The target is a MarR family transcriptional regulator from Atopobium.

Target sequence: MFSVEKTEEVKATMPHNKDATSHNEAAAPRDQRALQQSGRFERFVGLIAQINKEIQRLKAQHMAQFDLRGTDVMCLVCLRKHPEGIPAADIARSISVDRALVSRSIHSLRTSGLVASDEREDTGTYRRPVFLTEKGKALATQVNGIIAKMVNKVDRDLAQDDVAVMYRVLTQILENLTAL

Starting minibinder sequence: SEKVRARLAERLERYRSLYKILRARAEENGEEPEEEEEEEEEEEDGGPYTTPQALKMLEEALEMAANALKNPEKKDEAYDALWEAEALIERLQ

In silico complex, binder last:
Amino acid sequence: MFSVEKTEEVKATMPHNKDATSHNEAAAPRDQRALQQSGRFERFVGLIAQINKEIQRLKAQHMAQFDLRGTDVMCLVCLRKHPEGIPAADIARSISVDRALVSRSIHSLRTSGLVASDEREDTGTYRRPVFLTEKGKALATQVNGIIAKMVNKVDRDLAQDDVAVMYRVLTQILENLTAL
Amino acid sequence: SEKVRARLAERLERYRSLYKILRARAEENGEEPEEEEEEEEEEEDGGPYTTPQALKMLEEALEMAANALKNPEKKDEAYDALWEAEALIERLQ
């Protein structure tokens, strides 16, 4: 997953830097500069949309066999990290997912026998630790293994420096967009 | 215990009353859920949901809570459903 440098147009190698490329705007055609910037933004948006579509396809392909939604998967991965249990409210905070959606997932996982809570009657609802059952642990391990394999394939042939720059740039872009 | 189930039943009734108010408000705004509209799959990874979707989820959560309260073995499911309902009410207000 890249967007470290603007790749040039099709087939063109990376431009010699500072030379002919994105620094070649003329002021008199401010419409041209705006069109170039708009075109670059459209390419960025299109790339992000295609990456997201492929991610959603892979998630659906690999998780459909378990009858799990995306939030279910995120909850299982989180619960696997907390064998002692973790309250549902803390799950929602940890995975940054809306509380209602996490609650819906926890309910579904409980109904399937994958999670449980302490049976004490006086414990508050969202403060009661939720933990994986033995069935839930087995499924969470399978799911985690599938995720790890996908990550390894997606990261194939990526240099560590490029990945670091990618995260920094994407984080900055997200902050800029959120501020709009 | 019977006390816990009674408290949960009271919460359920309060949330049902709030649901009626919120649904009526949404109906005036043209945001109520449509019947027979094919339900989309859940938004990707906890993405945003609309007011009609939230109302439908709230109705389902209240039904789940009511059903769970009929079975003492499903107290945890009643807690989960009411917690979901609470979150949806907060979002809808």
């Amino acid at each position: 997953m890249f967007s470290v440098e603007k790749t040039e147009e099709v087939k063109a190698t990376m431009p010699h830097n500072k030379d002919a490329t994105s620094h070649n705007e003329a002021a008199a055609p401010r419409d041209q500069r705006a069109l170039q910037q708009s075109g670059r933004f459209e390419r960025f948006v299109g790339l992000i949309a295609q990456i997201n579509k492929e991610i959603q396809r892979l998630k659906a392909q690999h998780m459909a066999q378990f009858d799990l939604r995306g939030t279910d998967v995120m909850c299982l991965v989180c619960l696997r990290k907390h064998p002692e249990g973790i309250p549902a409210a803390d799950i929602a905070r940890s995975i940054s997912v809306d509380r209602a959606l996490v609650s819906r997932s926890i309910h579904s996982l409980r109904t399937s026998g994958l999670v449980a809570s302490d049976e004490r009657e006086d414990t508050g609802t969202y403060r009661r630790p939720v933990f994986l059952t033995e069935k839930g642990k087995a499924l969470a391990t399978q799911v985690n293994g599938i995720i790890a394999k996908m990550v390894n394939k997606v990261d194939r042939d990526l240099a560590q420096d490029d990945v670091a720059v990618m995260y920094r740039v994407l984080t900055q872009i997200l902050e800029n967009l959120t501020a709009l | 215990s019977e006390k816990v189930r009674a408290r949960l039943a009271e919460r359920l009734e309060r949330y049902r009353s709030l649901y009626k108010i919120l649904r009526a408000r949404a109906e005036e705004n043209g945001e109520e859920p449509e019947e027979e509209e094919e339900e989309e799959e859940e938004e990707e990874d906890g993405g945003p949901y609309t007011t009609p979707q939230a109302l439908k989820m709230l109705e389902e959560a209240l039904e789940m809570a009511a059903n769970a309260l009929k079975n003492p073995e499903k107290k945890d499911e009643a807690y989960d459903a009411l917690w979901e309902a609470e979150a949806l009410i907060e979002r809808l207000q």

All structures and outcomes described here are computed predictions, not experimental measurements.

What does Glu44→Ala do in a loop of the binder?

Result: Predicted stability is about the same, and the starting design remains the baseline. Neither glutamate nor alanine keeps a steady contact with the target, so this negative charge seems dispensable.

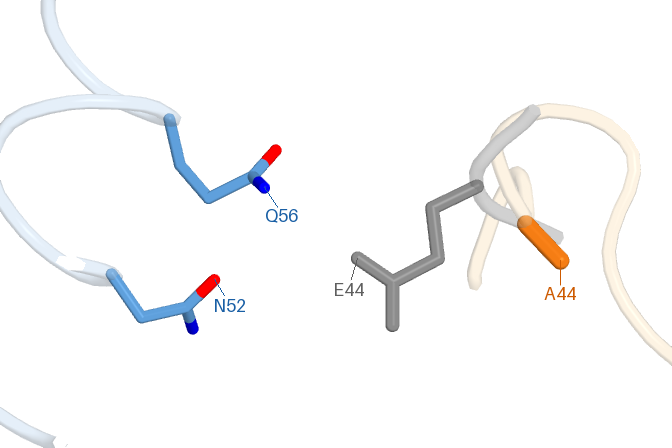
Glu44→Ala near target Asn52 and Gln56, with the old side chain in gray, the new one in orange and the target's residues in blue. Here and below, any dashes link polar atoms that lie close in one sampled model; the text follows the consensus of the predictions, so the two can differ.

How does Ser1→Ala, at the binder's N-terminus, compare?

Result: The swap is predicted to leave the complex about as stable, and it is not kept. Neither residue engages the target consistently. Elsewhere, binder Glu84 loses its packing and backbone hydrogen bond with target Ser103, at no evident cost.

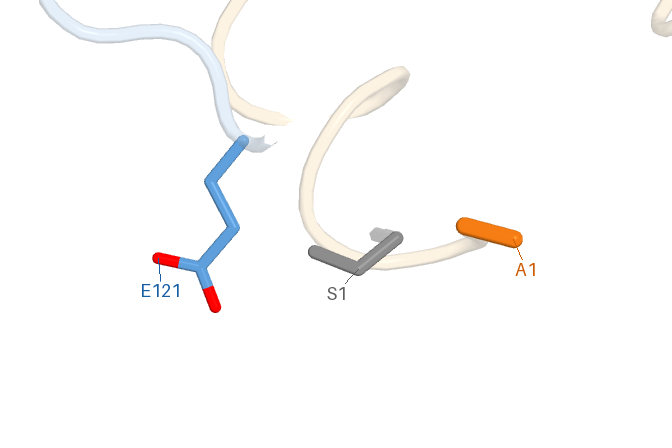
Ser1→Ala, shown with target Glu121.

What happens with Tyr49→Asp in the binder's loop?

Result: This design is predicted to destabilize the complex greatly and is dropped. Tyr49 hydrogen-bonds to target Asp98 and rests against both Asp98 and Leu101. The variant cannot be placed reliably on the target, but aspartate would remove the ring and bring a negative charge near Asp98, a likely source of repulsion.

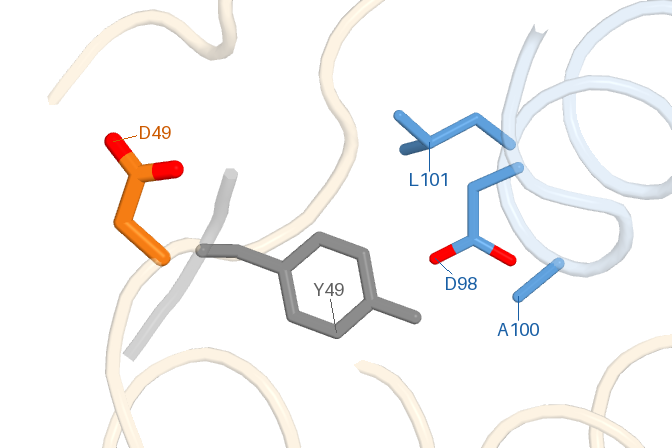
Tyr49→Asp laid onto the earlier design's pose, with target Asp98, Ala100 and Leu101.

What is the effect of Leu88→Trp in the binder's third helix?

Result: The swap is predicted to destabilize the complex, so leucine stays. Leu88 makes a nonpolar contact with target Ala100, whereas the tryptophan design has no dependable binding position. A broad, rigid ring may fit poorly there.

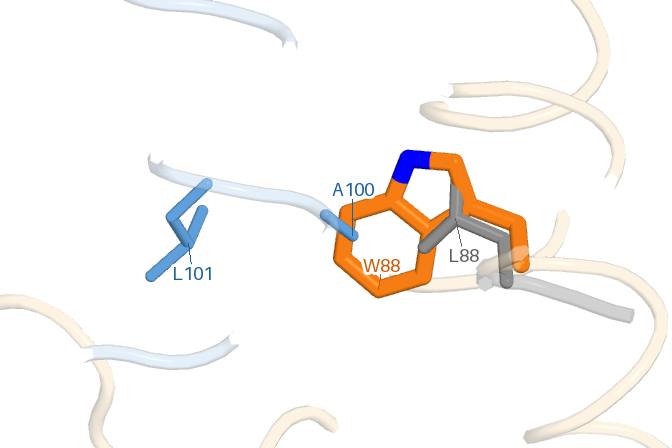
Leu88→Trp beside target Ala100 and Leu101.

How does the binder's N-terminus respond to Ser1→Lys?

Result: Predicted stability hardly moves, and the baseline stands. Like serine and alanine, lysine finds no lasting partner on the target, which suggests that this position contributes little.

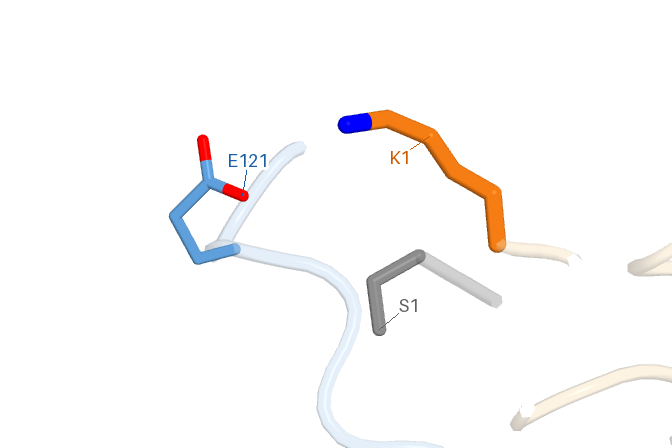
Ser1→Lys, shown with target Glu121.

How does Leu88→Phe fare in the binder's third helix?

Result: A large destabilization is predicted, and the swap is discarded. Leucine's contact with target Ala100 gives way to an uncertain binding arrangement. Both aromatic replacements fare poorly, suggesting that leucine's shape suits this spot. Size alone cannot explain it, since phenylalanine is smaller than tryptophan yet does worse.

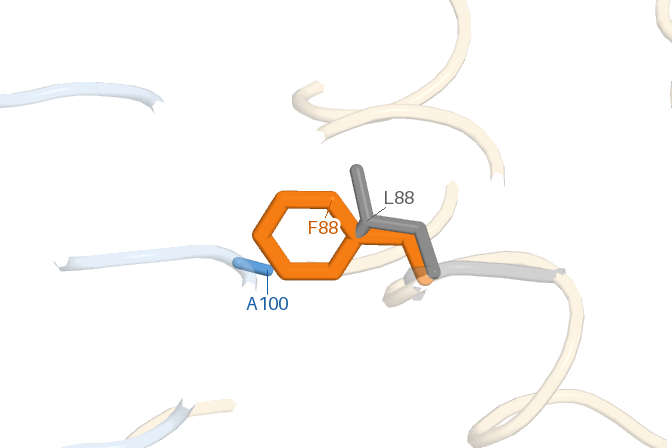
Leu88→Phe laid onto the earlier design's pose, with target Ala100.

What follows from Val4→Glu in the binder's first helix?

Result: The swap is predicted to stabilize the complex, and this design becomes the baseline. Valine only grazes target Asp122, and glutamate puts a like charge close to that residue. Such a pairing would normally be unfavorable, so the contacts do not explain the gain.

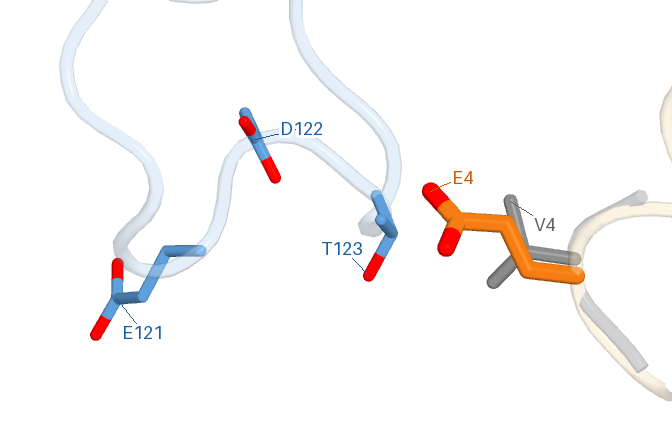
Val4→Glu near target Glu121, Asp122 and Thr123.

What does Tyr49→Phe do in the binder's loop?

Result: It is predicted to destabilize the complex and is not carried forward. Phenylalanine still lies against target Asp98 and Leu101, but without the hydroxyl it cannot hydrogen-bond to Asp98. Together with the larger loss for aspartate, this suggests that both the ring and the hydroxyl of tyrosine contribute.

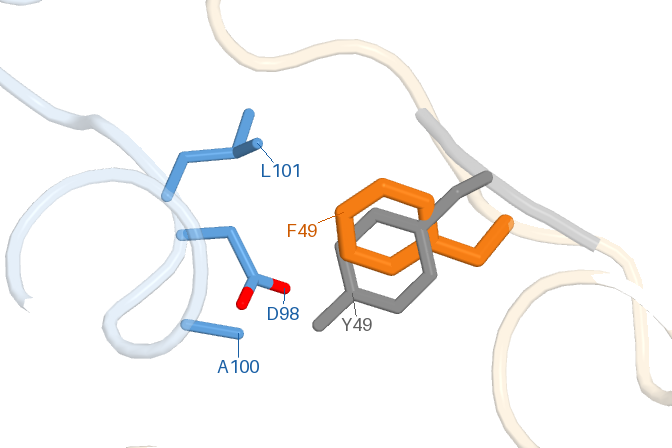
Tyr49→Phe with target Asp98, Ala100 and Leu101.

How does the complex respond to Glu84→Tyr in the binder's third helix?

Result: Strong stabilization is predicted, and Tyr84 joins Glu4 in the baseline. Tyrosine touches the same target residues as glutamate, Ala100, Ser103 and Arg104, while giving up the salt bridge to Arg104. Its ring plausibly covers this patch better, since aromatic side chains can lie flat against small residues and arginine.

Other contacts shift too. Binder Asp80 now leans on target Ile106 and loses its backbone hydrogen bond with Ser103, while binder Met57 and Glu60 lose their packing and salt bridge, respectively, with target Arg104. Two starting interactions reappear: binder Asp45 with target Lys59, and binder Glu77 with target Arg110.

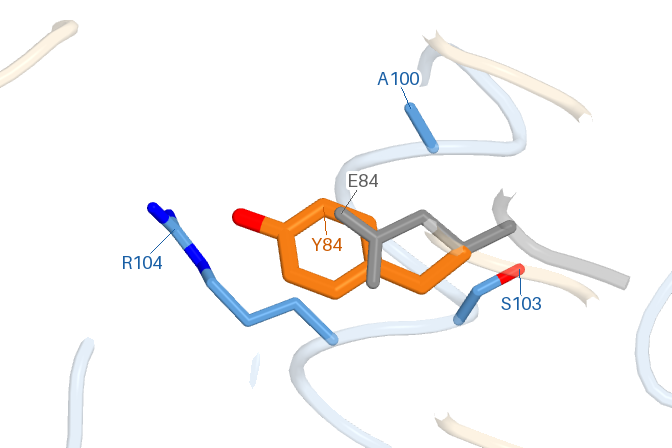
Glu84→Tyr with target Ala100, Ser103 and Arg104.

What comes of Ala87→Arg in the binder's third helix?

Result: The swap is predicted to destabilize the complex severely, so alanine is retained. Ala87 sits against target Arg99 and Ala100, while the arginine design has no trustworthy placement. A long, positively charged side chain facing Arg99 would probably be repelled.

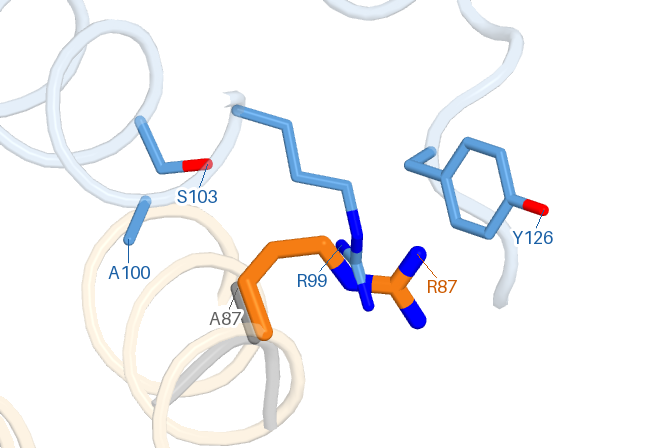
Ala87→Arg laid onto the earlier design's pose, with target Arg99, Ala100, Ser103 and Tyr126.

What about Met57→Phe in the binder's second helix?

Result: Here the prediction is a sharp destabilization, and the baseline is unchanged. Met57 only brushes target Leu101 and Arg104, and with phenylalanine the binding arrangement becomes uncertain. Such light contacts do not account for the loss, though a rigid ring might crowd a space that flexible methionine can adapt to.

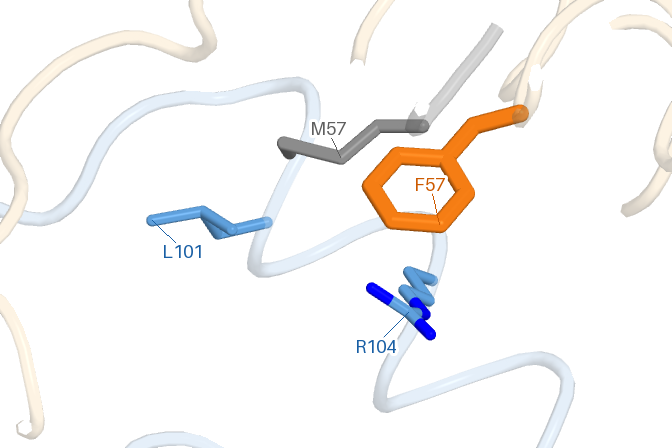
Met57→Phe near target Leu101 and Arg104.

How does Glu4→Gln, in the binder's first helix, compare?

Result: The complex is predicted to be about equally stable, and Glu4 stays. In the current baseline, glutamate has no persistent target contact, and glutamine just skims target Asp122. The earlier gain over valine therefore seems not to require a negative charge.

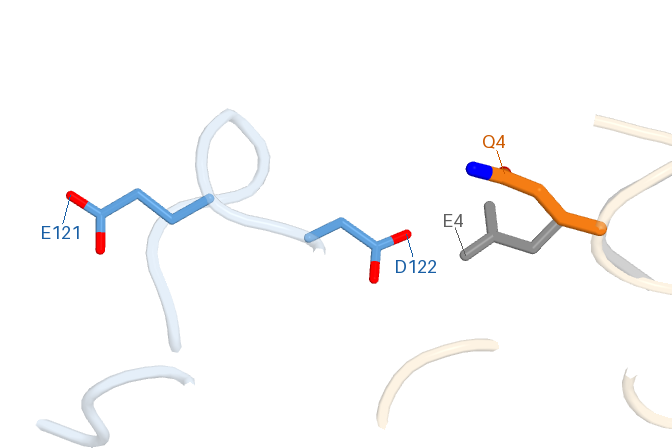
Glu4→Gln near target Glu121 and Asp122.

What happens with Ala87→Leu in the binder's third helix?

Result: The swap is essentially neutral for predicted stability and is not adopted. Leucine keeps alanine's contacts with target Arg99 and Ala100, although binder Trp83 no longer rests on Arg99. Some extra bulk is tolerated here, which points to charge or length as arginine's problem.

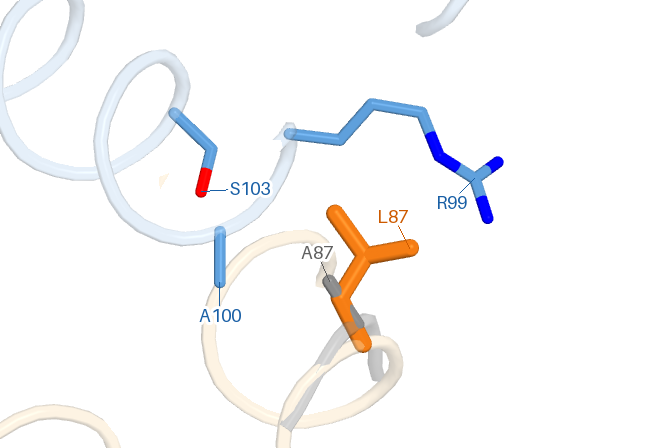
Ala87→Leu with target Arg99, Ala100 and Ser103.

What is the effect of Arg11→Asn in the binder's first helix?

Result: No appreciable change in stability is predicted, so the baseline holds. Arginine has only a marginal contact with target Gly124, and asparagine has no steady one, leaving little to gain or lose.

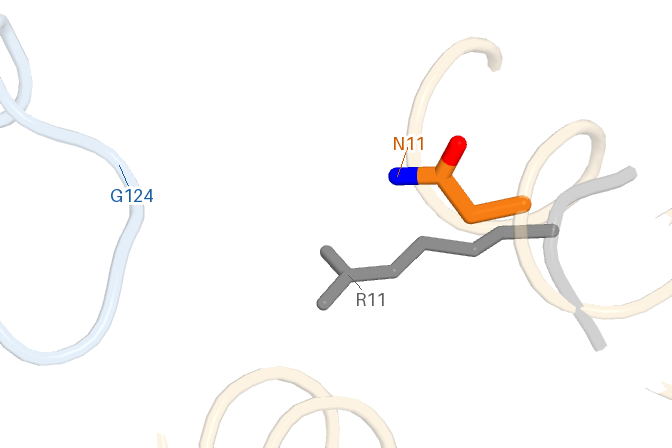
Arg11→Asn, shown with target Gly124.

How does Trp83→Asp fare in the binder's third helix?

Result: This design is predicted to stabilize the complex and becomes the baseline, carrying Glu4, Asp83 and Tyr84. Tryptophan lies across target Ala88, Ala89, Arg99, Ser103 and Tyr126, whereas aspartate only lightly meets Arg99, Ser103 and Tyr126. Meanwhile, binder Asp76 and Tyr79 settle against target Arg128, and binder Asp80 gains a salt bridge to it. Removing the bulky ring may let the helix sit better, and a negative charge may suit this arginine-rich surface.

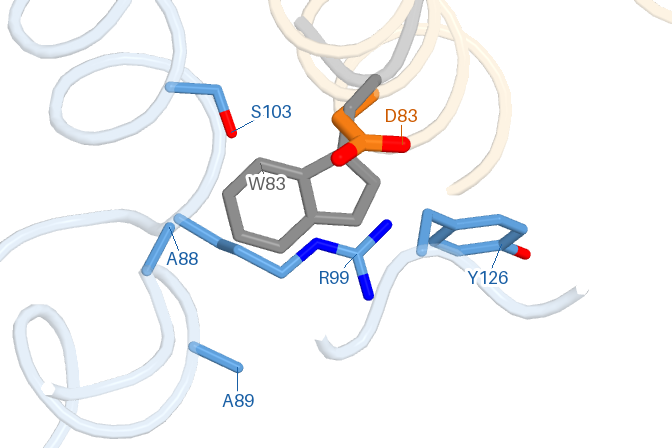
Trp83→Asp with target Ala88, Ala89, Arg99, Ser103 and Tyr126.

What does Asp45→Asn do in the binder's loop?

Result: Predicted stability stays roughly level, and aspartate is kept. The salt bridge to target Lys59 is replaced by a hydrogen bond and packing with target Gln56, while binder Tyr79 loses contact with target Arg128. One polar interaction appears able to stand in for the other.

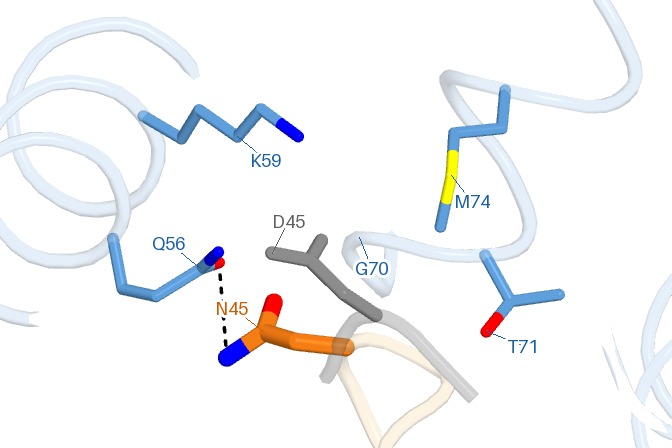
Asp45→Asn with target Gln56, Lys59, Gly70, Thr71 and Met74.

What follows from Ala87→Gly in the binder's third helix?

Result: The swap is predicted neither to stabilize nor to destabilize the complex noticeably, and it is not kept. Without alanine's methyl group, contact with target Arg99 and Ala100 becomes faint. The recently gained interactions of binder Asp76, Tyr79 and Asp80 with target Arg128 also disappear, which cautions against crediting them alone for the benefit of Trp83→Asp.

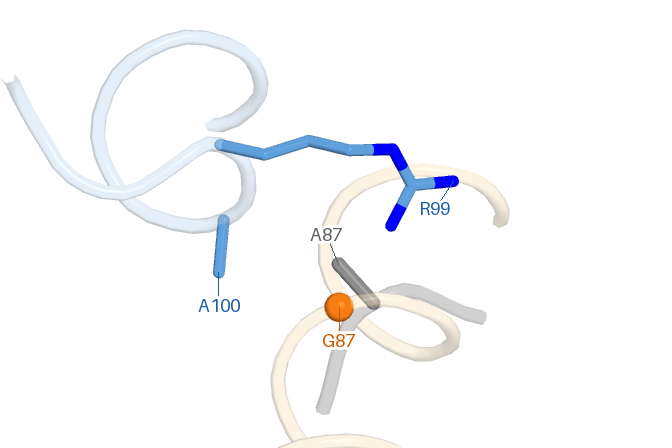
Ala87→Gly with target Arg99 and Ala100.

The best design overall carries Val4→Glu/Trp83→Asp/Glu84→Tyr. It is predicted to stabilize the complex greatly relative to the start, and its interface is modelled with confidence.

Final sequence: SEKERARLAERLERYRSLYKILRARAEENGEEPEEEEEEEEEEEDGGPYTTPQALKMLEEALEMAANALKNPEKKDEAYDALDYAEALIERLQ

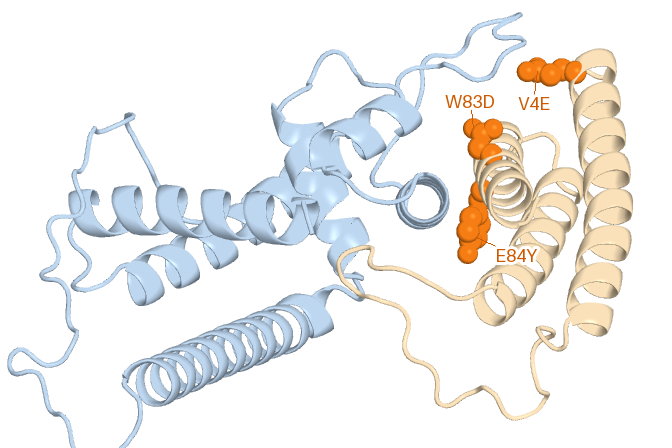
The whole final complex, with the target in pale blue, the binder in pale orange and the side chains that differ from the start as orange spheres.

The predictions favor a binder that combines well-fitted packing around target Asp98 to Arg104 with acidic residues facing the target's arginines. At binder position 49 they favor tyrosine, with a ring against target Leu101 and a hydroxyl for Asp98. At 84 they favor tyrosine over glutamate, covering target Ala100, Ser103 and Arg104. Leucine suits 88, and the small, acidic aspartate does better than tryptophan at 83.

Around this core, binder Asp76 and Asp80 form salt bridges with target Arg110 and Arg128, binder Glu90 pairs with target Arg99, and binder Glu86 hydrogen-bonds to target Tyr126. Binder Met64 meets target His107. These positions are not varied, so their individual importance is unknown.

There is more freedom at binder position 87, which accepts glycine, alanine or leucine, and at 45, which accepts aspartate or asparagine. Position 4 favors glutamate or glutamine over valine for unclear reasons, and positions 1, 11 and 44 are indifferent to the swaps tried. The predictions argue against replacing Tyr49 with aspartate or phenylalanine, placing an aromatic ring at 88 or phenylalanine at 57, and putting arginine at 87, opposite the target's Arg99.